# Minibinder mutations against a Streptomyces nuclear transport factor 2 family protein

Target sequence: MPPEVRESLPKRQVVDVVVHETAEPEVVVAEFAYEFTLPDGSMPKVPCVFVLRVRDGQIIESRDYIDPIRTYTARGDLERLIASLRKDVS

Starting binder: MLAGGNVVAPKDKDGDLYVLFVDEDGITAVAYSLKTGKAYKAKYDPDTNTVEILEPDPDIRVRR

In silico complex, binder last:
Amino acid sequence: MPPEVRESLPKRQVVDVVVHETAEPEVVVAEFAYEFTLPDGSMPKVPCVFVLRVRDGQIIESRDYIDPIRTYTARGDLERLIASLRKDVS
Amino acid sequence: MLAGGNVVAPKDKDGDLYVLFVDEDGITAVAYSLKTGKAYKAKYDPDTNTVEILEPDPDIRVRR
Repeated sequence: MPPEVRESLPKRQVVDVVVHETAEPEVVVAEFAYEFTLPDGSMPKVPCVFVLRVRDGQIIESRDYIDPIRTYTARGDLERLIASLRKDVS
Repeated sequence: MLAGGNVVAPKDKDGDLYVLFVDEDGITAVAYSLKTGKAYKAKYDPDTNTVEILEPDPDIRVRR
């Protein structure tokens, strides 16, 4: 089996969508989760909050709040993240 | 740059604006209408940045 069947990183679905309207009609707050499918068959969720400004068929401004600890934990890759951050601190 | 990955904001054929949450295939989506505040199942066309609106989708919650 030449390539391993590990598809966790590129396979990501949007689930659990909640849209909050704001006092500015072109601004919405989208809560959702990225659900990853890992090679071992598990499907962890990473909650996200995007604050979006939408105009003329485009998102003209976005603030994306995604937990990197949960993302790397879900991918089984937290130790690599930690090691990477320690190198940058020095 | 457009916002985060699978979230886009196209128009339908009538020019009405939506926020879409597009699935991993890049086509299957759920849509929130900025005009009506209601949610729908939808298909996204990435070549034209347009959306085809299908039946209502009760799984999306909208809060005011």

Every structure and outcome here is computed, and none has been confirmed by experiment.

## The binder's strands and flanking loops

With the starting binder as the template, what is the verdict on D to L at position 59 plus R to E at position 61? Strongly detrimental, by prediction. Binder D59 only grazes target V17, but R61 pairs its backbone with target V17 and V19 and rests against V18. The mutant cannot be placed reliably, perhaps because glutamate supports this strand pairing less well.

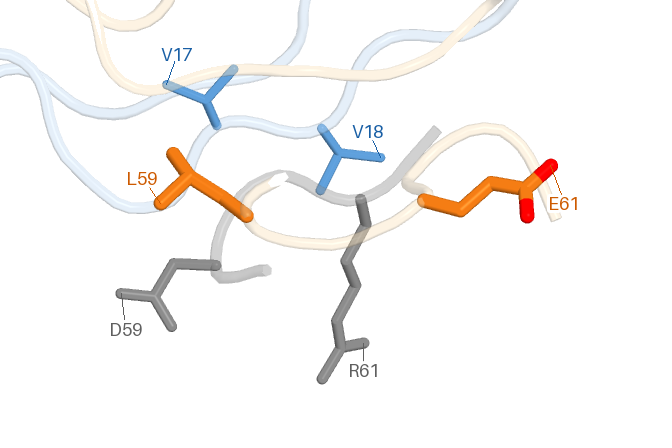
R to E at position 61 and D to L at position 59, overlaid on the template's pose, with old side chains gray, new ones orange and target V17 and V18 blue. The close-ups each come from a single predicted structure, whose polar contacts are dashed; the text goes by what most predictions agree on, which may be fewer bonds.

Could Y to V at position 32 plus I to M at position 60 tighten the predicted hold? No, it becomes far looser. Binder Y32 lies against target V19, E21 and V28 and hydrogen-bonds to E21, while I60 meets target V17. The mutant's contacts are uncertain, but valine lacks both tyrosine's reach and its hydroxyl.

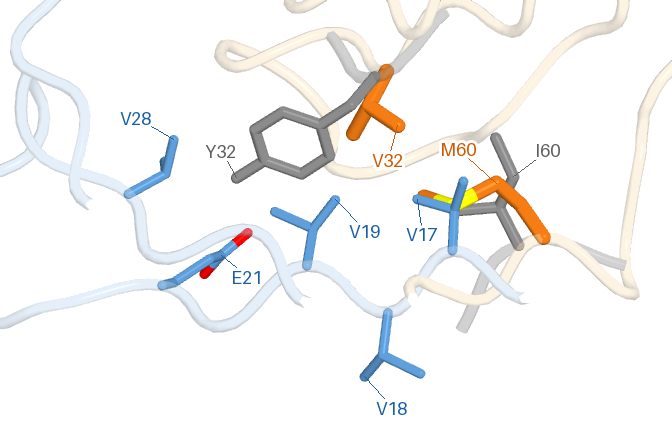
Y to V at position 32 and I to M at position 60, overlaid near target V17, V19, E21 and V28.

Do K to F at position 11 and Y to Q at position 32 push predicted affinity up or down? Far down. Binder K11 normally leans on target D56 and G57, and the mutant has no dependable placement. Losing a positive charge beside the aspartate could matter, as could losing the Y32 ring.

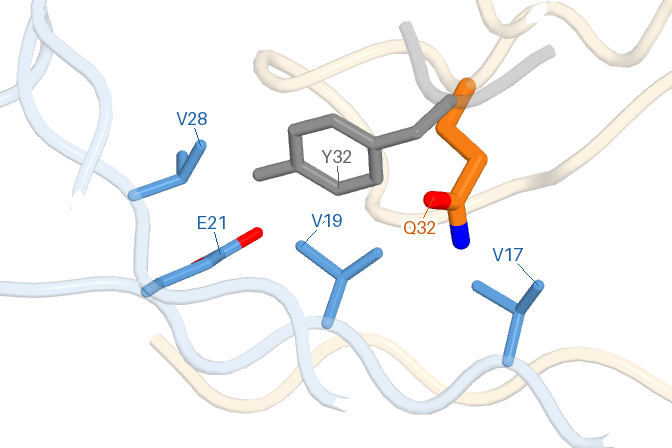
Y to Q at position 32, overlaid near target V19, E21 and V28.

How do A to V at position 9 and R to N at position 63 fare? They are predicted to be detrimental. Binder A9 nestles against target V54, Q58 and I59, while R63 contacts target V18 and H20 and pairs backbones with V19 and E21. The new contacts are unresolved, but valine may crowd its site, and asparagine generally suits strands poorly.

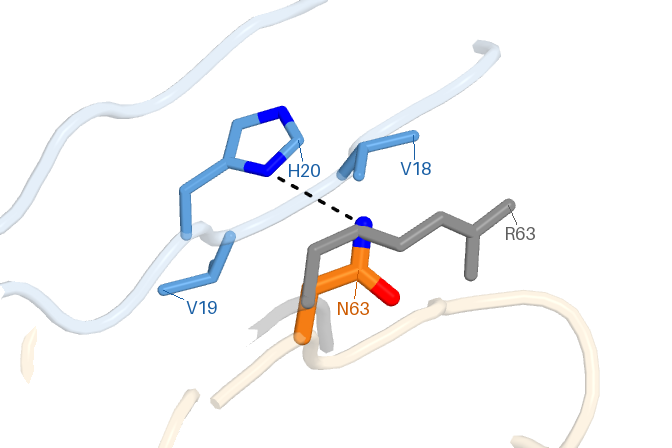
R to N at position 63, beside target V18, V19 and H20.

Might D to L at position 23 with I to V at position 60 strengthen the modelled grip? No, it weakens. Binder D23 skims target Q13, and I60 sits against target V17. The mutant's placement is uncertain, and these modest contacts do not explain the decline.

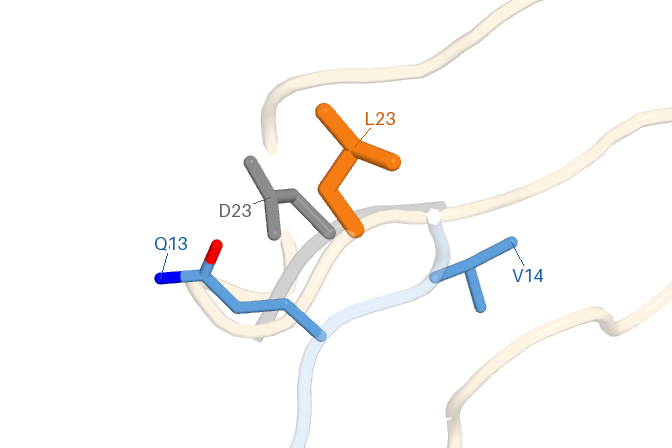
D to L at position 23, overlaid near target Q13 and V14.

Which way do V to R at position 22 and D to T at position 23 move expected affinity? Sharply down. Binder V22 and D23 only brush target V14 and Q13, respectively, and no reliable complex emerges. The contacts leave the cause open.

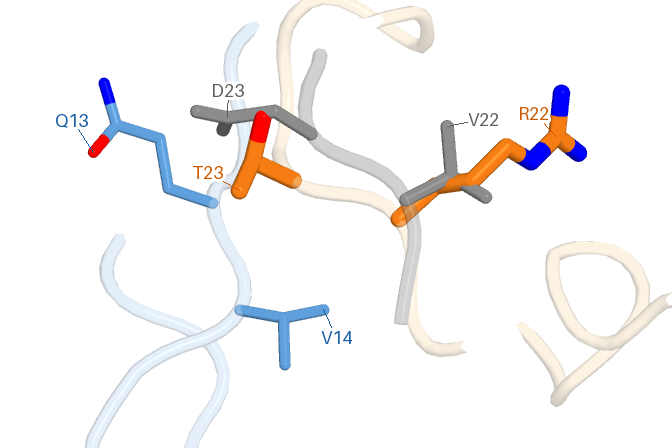
V to R at position 22 and D to T at position 23, overlaid near target Q13 and V14.

## Around target G57 and E21

What is the verdict on M to Q at position 1 with L to T at position 17? Beneficial in the prediction, and this mutant becomes the template. Neither residue at position 1 makes steady contact. Binder L17 lies against target V54 and G57, whereas T17 keeps the G57 contact and hydrogen-bonds to its backbone. A small hydroxyl side chain plausibly suits this loop, and the mutant gains even though binder I60 and R64 lose their packing with target V17 and E21.

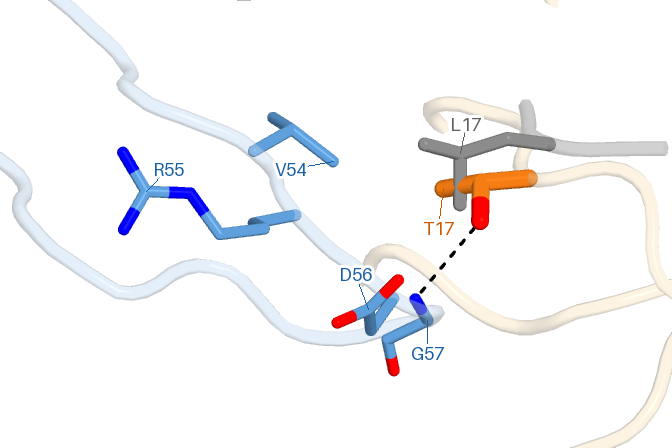
L to T at position 17, beside target V54 through G57.

Could G to N at position 37 plus V to W at position 62 give a tighter predicted hold? No, a far looser one. Binder V62 rests on target E21, which binder G37 just reaches. The new arrangement is uncertain, but the larger side chains may crowd this spot.

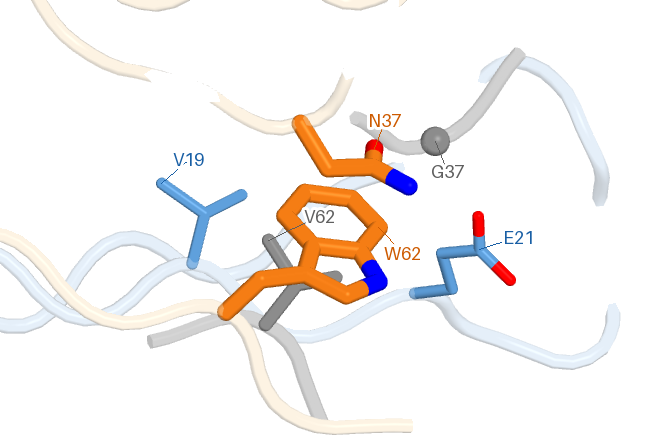
G to N at position 37 and V to W at position 62, beside target V19 and E21.

Do A to L at position 9 and R to K at position 61 raise or lower computed affinity? They lower it greatly, leaving no trustworthy placement. Lysine keeps the charge of binder R61, which adjoins target V18 and V19. Suspicion therefore falls more on leucine, which may not fit where alanine meets target V54, Q58 and I59.

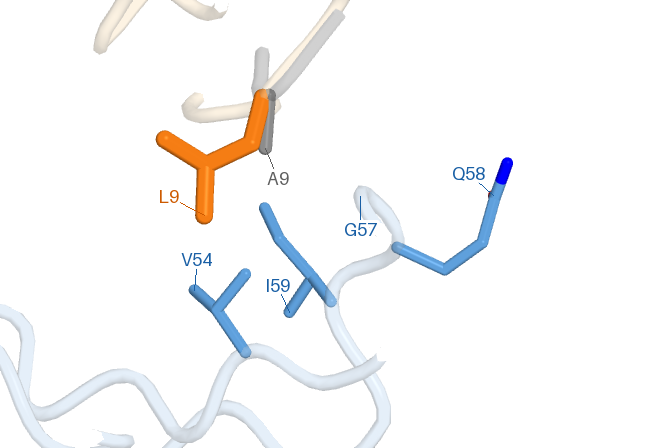
A to L at position 9, beside target V54, Q58 and I59.

How do A to G at position 9 and V to I at position 19 rate? Highly detrimental, as modelled, with the new contacts unresolved. Glycine removes the methyl group near target V54 and I59 and may loosen the strand. Isoleucine adds bulk where binder V19 lightly touches target V28, L52 and V54, so either could contribute.

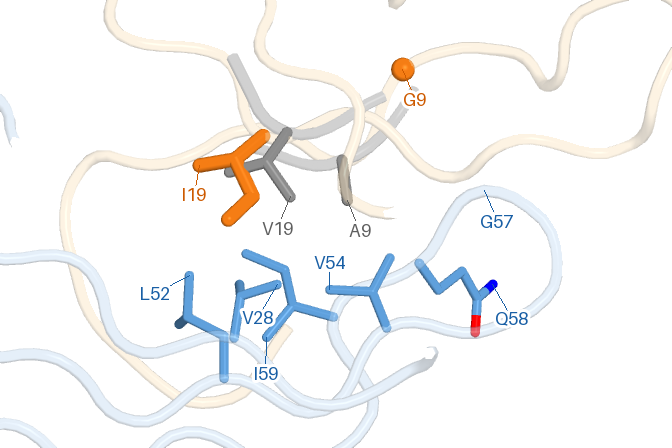
A to G at position 9 and V to I at position 19, overlaid near target V28, L52, V54 and I59.

Can A to Y at position 9 with V to S at position 62 firm up the expected hold? No, it is much looser, and the mutant has no clear placement. Tyrosine may be too large for alanine's niche by target I59, while serine offers target E21 less packing surface than valine.

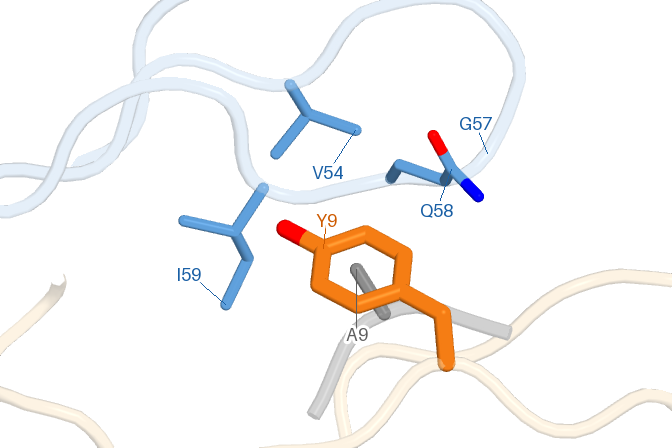
A to Y at position 9, beside target V54, Q58 and I59.

## The target's hydrophobic sheet and its rim

Do A to S at position 3 and L to P at position 34 send predicted affinity up or down? Steeply down. Binder A3 hardly reaches target F50 and D64, whereas L34 presses on target V54. The mutant's contacts are unknown, but proline could sacrifice that packing and distort the loop.

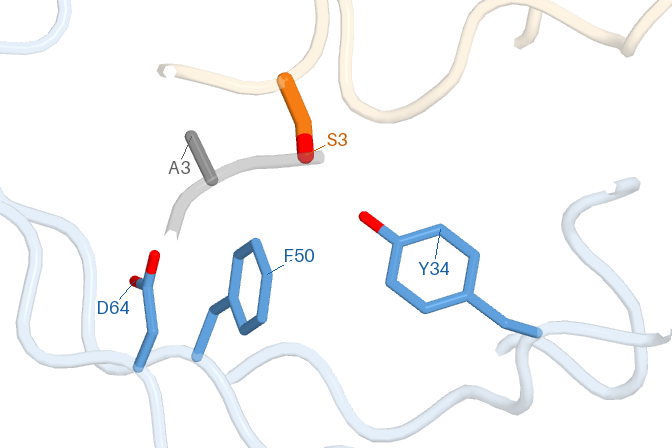
A to S at position 3, overlaid near target Y34, F50 and D64.

What is the verdict on V to A at position 7 plus E to I at position 24? Very detrimental, by prediction, with no reliable complex. Binder V7 lies against target F32 and F50, which alanine would probably cover less well. Isoleucine also puts a greasy group where E24 skirts the target's polar K11, R12 and Q13.

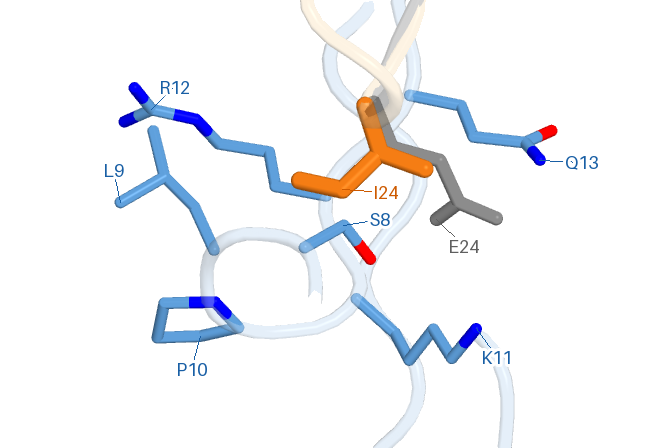
E to I at position 24, overlaid near target K11, R12 and Q13.

Could V to I at position 7 with K to T at position 11 tighten the modelled hold? No, it stays similar, and the template is kept. Binder I7 preserves the packing against target F32 and F50. T11 gives up lysine's contact with target D56 and only grazes G57, while binder R64 regains target E21, so small gains and losses may cancel.

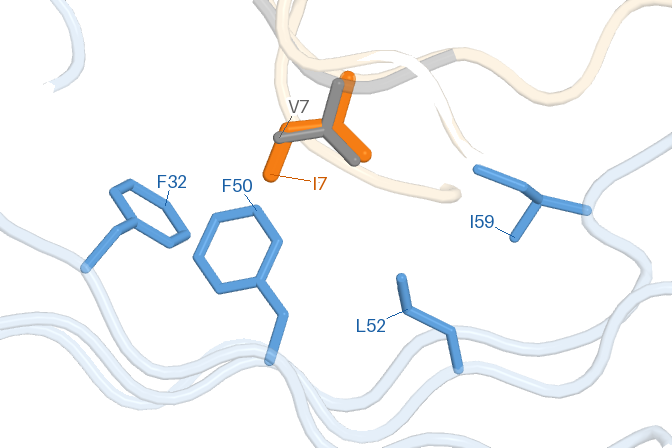
V to I at position 7, beside target F32, F50, L52 and I59.

Where do G to W at position 4 and F to Y at position 21 take expected affinity? Far down. Binder G4 brushes target R12 and Y34, and F21 sits among target V14, V17, V19 and A30. With the mutant's placement uncertain, tryptophan's bulk and a hydroxyl buried in that nonpolar patch are both possible causes.

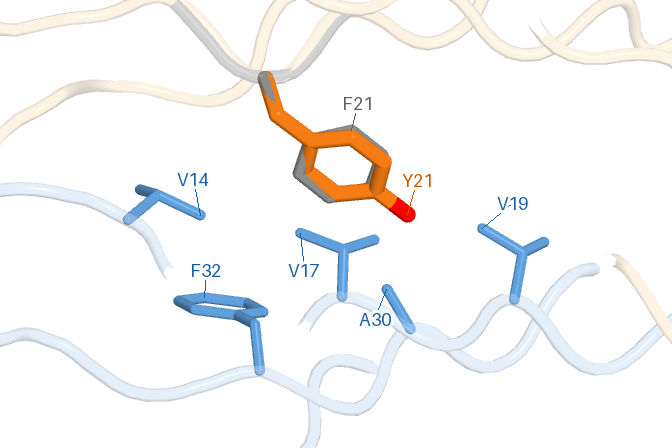
F to Y at position 21, overlaid near target V14, V17, V19, A30 and F32.

How does K to N at position 11 fare with F to Y at position 21? The pair is predicted to be strongly detrimental, and its contacts are unresolved. Asparagine may lose lysine's reach to target D56 and G57. However, a mutant with T11 is tolerated and both mutants with Y21 fall sharply, which points toward the hydroxyl without isolating it.

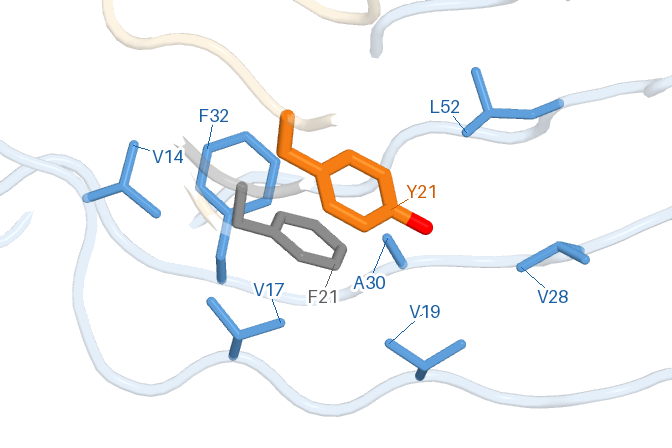
F to Y at position 21, beside target V14, V17, V19, A30 and F32.

Might E to D at position 24 plus I to V at position 60 give a tighter predicted hold? Yes, and this mutant becomes the template. Where E24 only skims the target, D24 rests against target R12 and hydrogen-bonds to its backbone. Binder V60 settles onto target V17, which I60 scarcely reaches in the preceding template. Both shorter side chains seem to fit better, so neither takes sole credit.

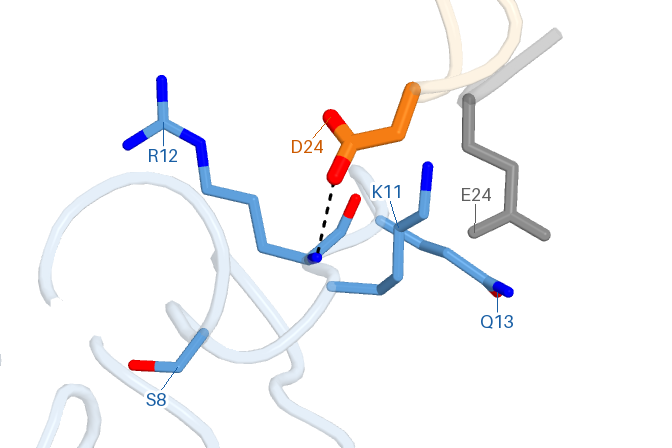
E to D at position 24, beside target K11, R12 and Q13.

Do A to S at position 3 and P to A at position 10 push computed affinity up or down? Up, and both mutations are kept. Position 3 trades a glancing contact with target S62 for one with I59. Binder P10 only brushes target G57, but A10 forms a backbone hydrogen bond with it, plausibly because alanine has the amide hydrogen that proline lacks. Binder A9 loses its backbone bond to target Q58, while binder Q1 and N6 gain hydrogen bonds to target I59 and Y34, and binder V19 now meets target V54.

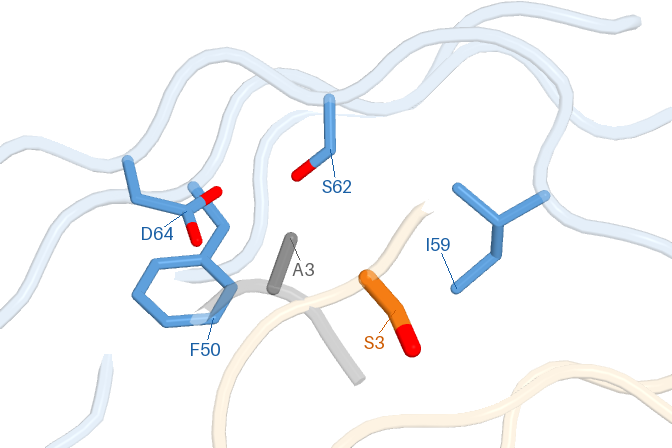
A to S at position 3, beside target F50, I59, S62 and D64.

## The whole interface

The best design is this last mutant: QLSGGNVVAAKDKDGDTYVLFVDDDGITAVAYSLKTGKAYKAKYDPDTNTVEILEPDPDVRVRR

It carries Q1, S3, A10, T17, D24 and V60, has a confidently modelled interface, and is predicted to bind far better than the starting binder.

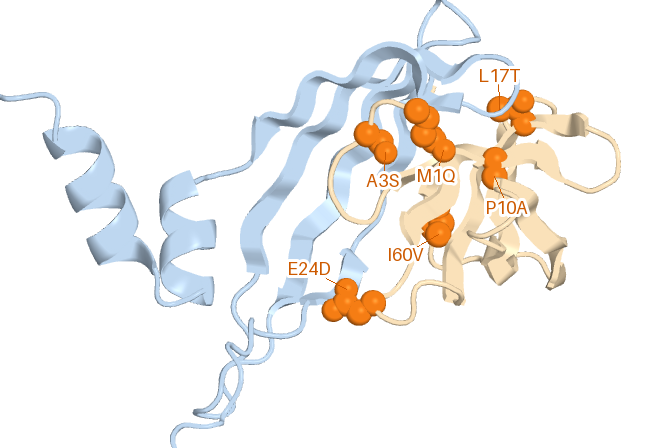
The final complex, with the target pale blue, the binder pale orange and side chains that differ from the start as orange spheres.

What does this target want from a binder? The predictions favor a closely fitted nonpolar center: phenylalanine at position 21 among the target's valines, valine or isoleucine at 7 against target F32 and F50, and alanine at 9 beside target I59. Binder V19 and L34 cover target V54, and Y32 offers target E21 both a ring and a hydroxyl.

Around that center, they favor hydrogen bonds to the target's backbone. Binder T17 and A10 engage target G57, and D24 engages target R12. The binder strand from R61 to R63 pairs with target V17, V19 and E21, with V60 alongside.

Because the mutations come in pairs, the warnings are inferences. The predictions favor avoiding anything larger or smaller than alanine at binder position 9, a hydroxyl at 21, loss of the ring at 32, alanine at 7, proline at 10 or 34, and substitutions in the strand from 61 to 63.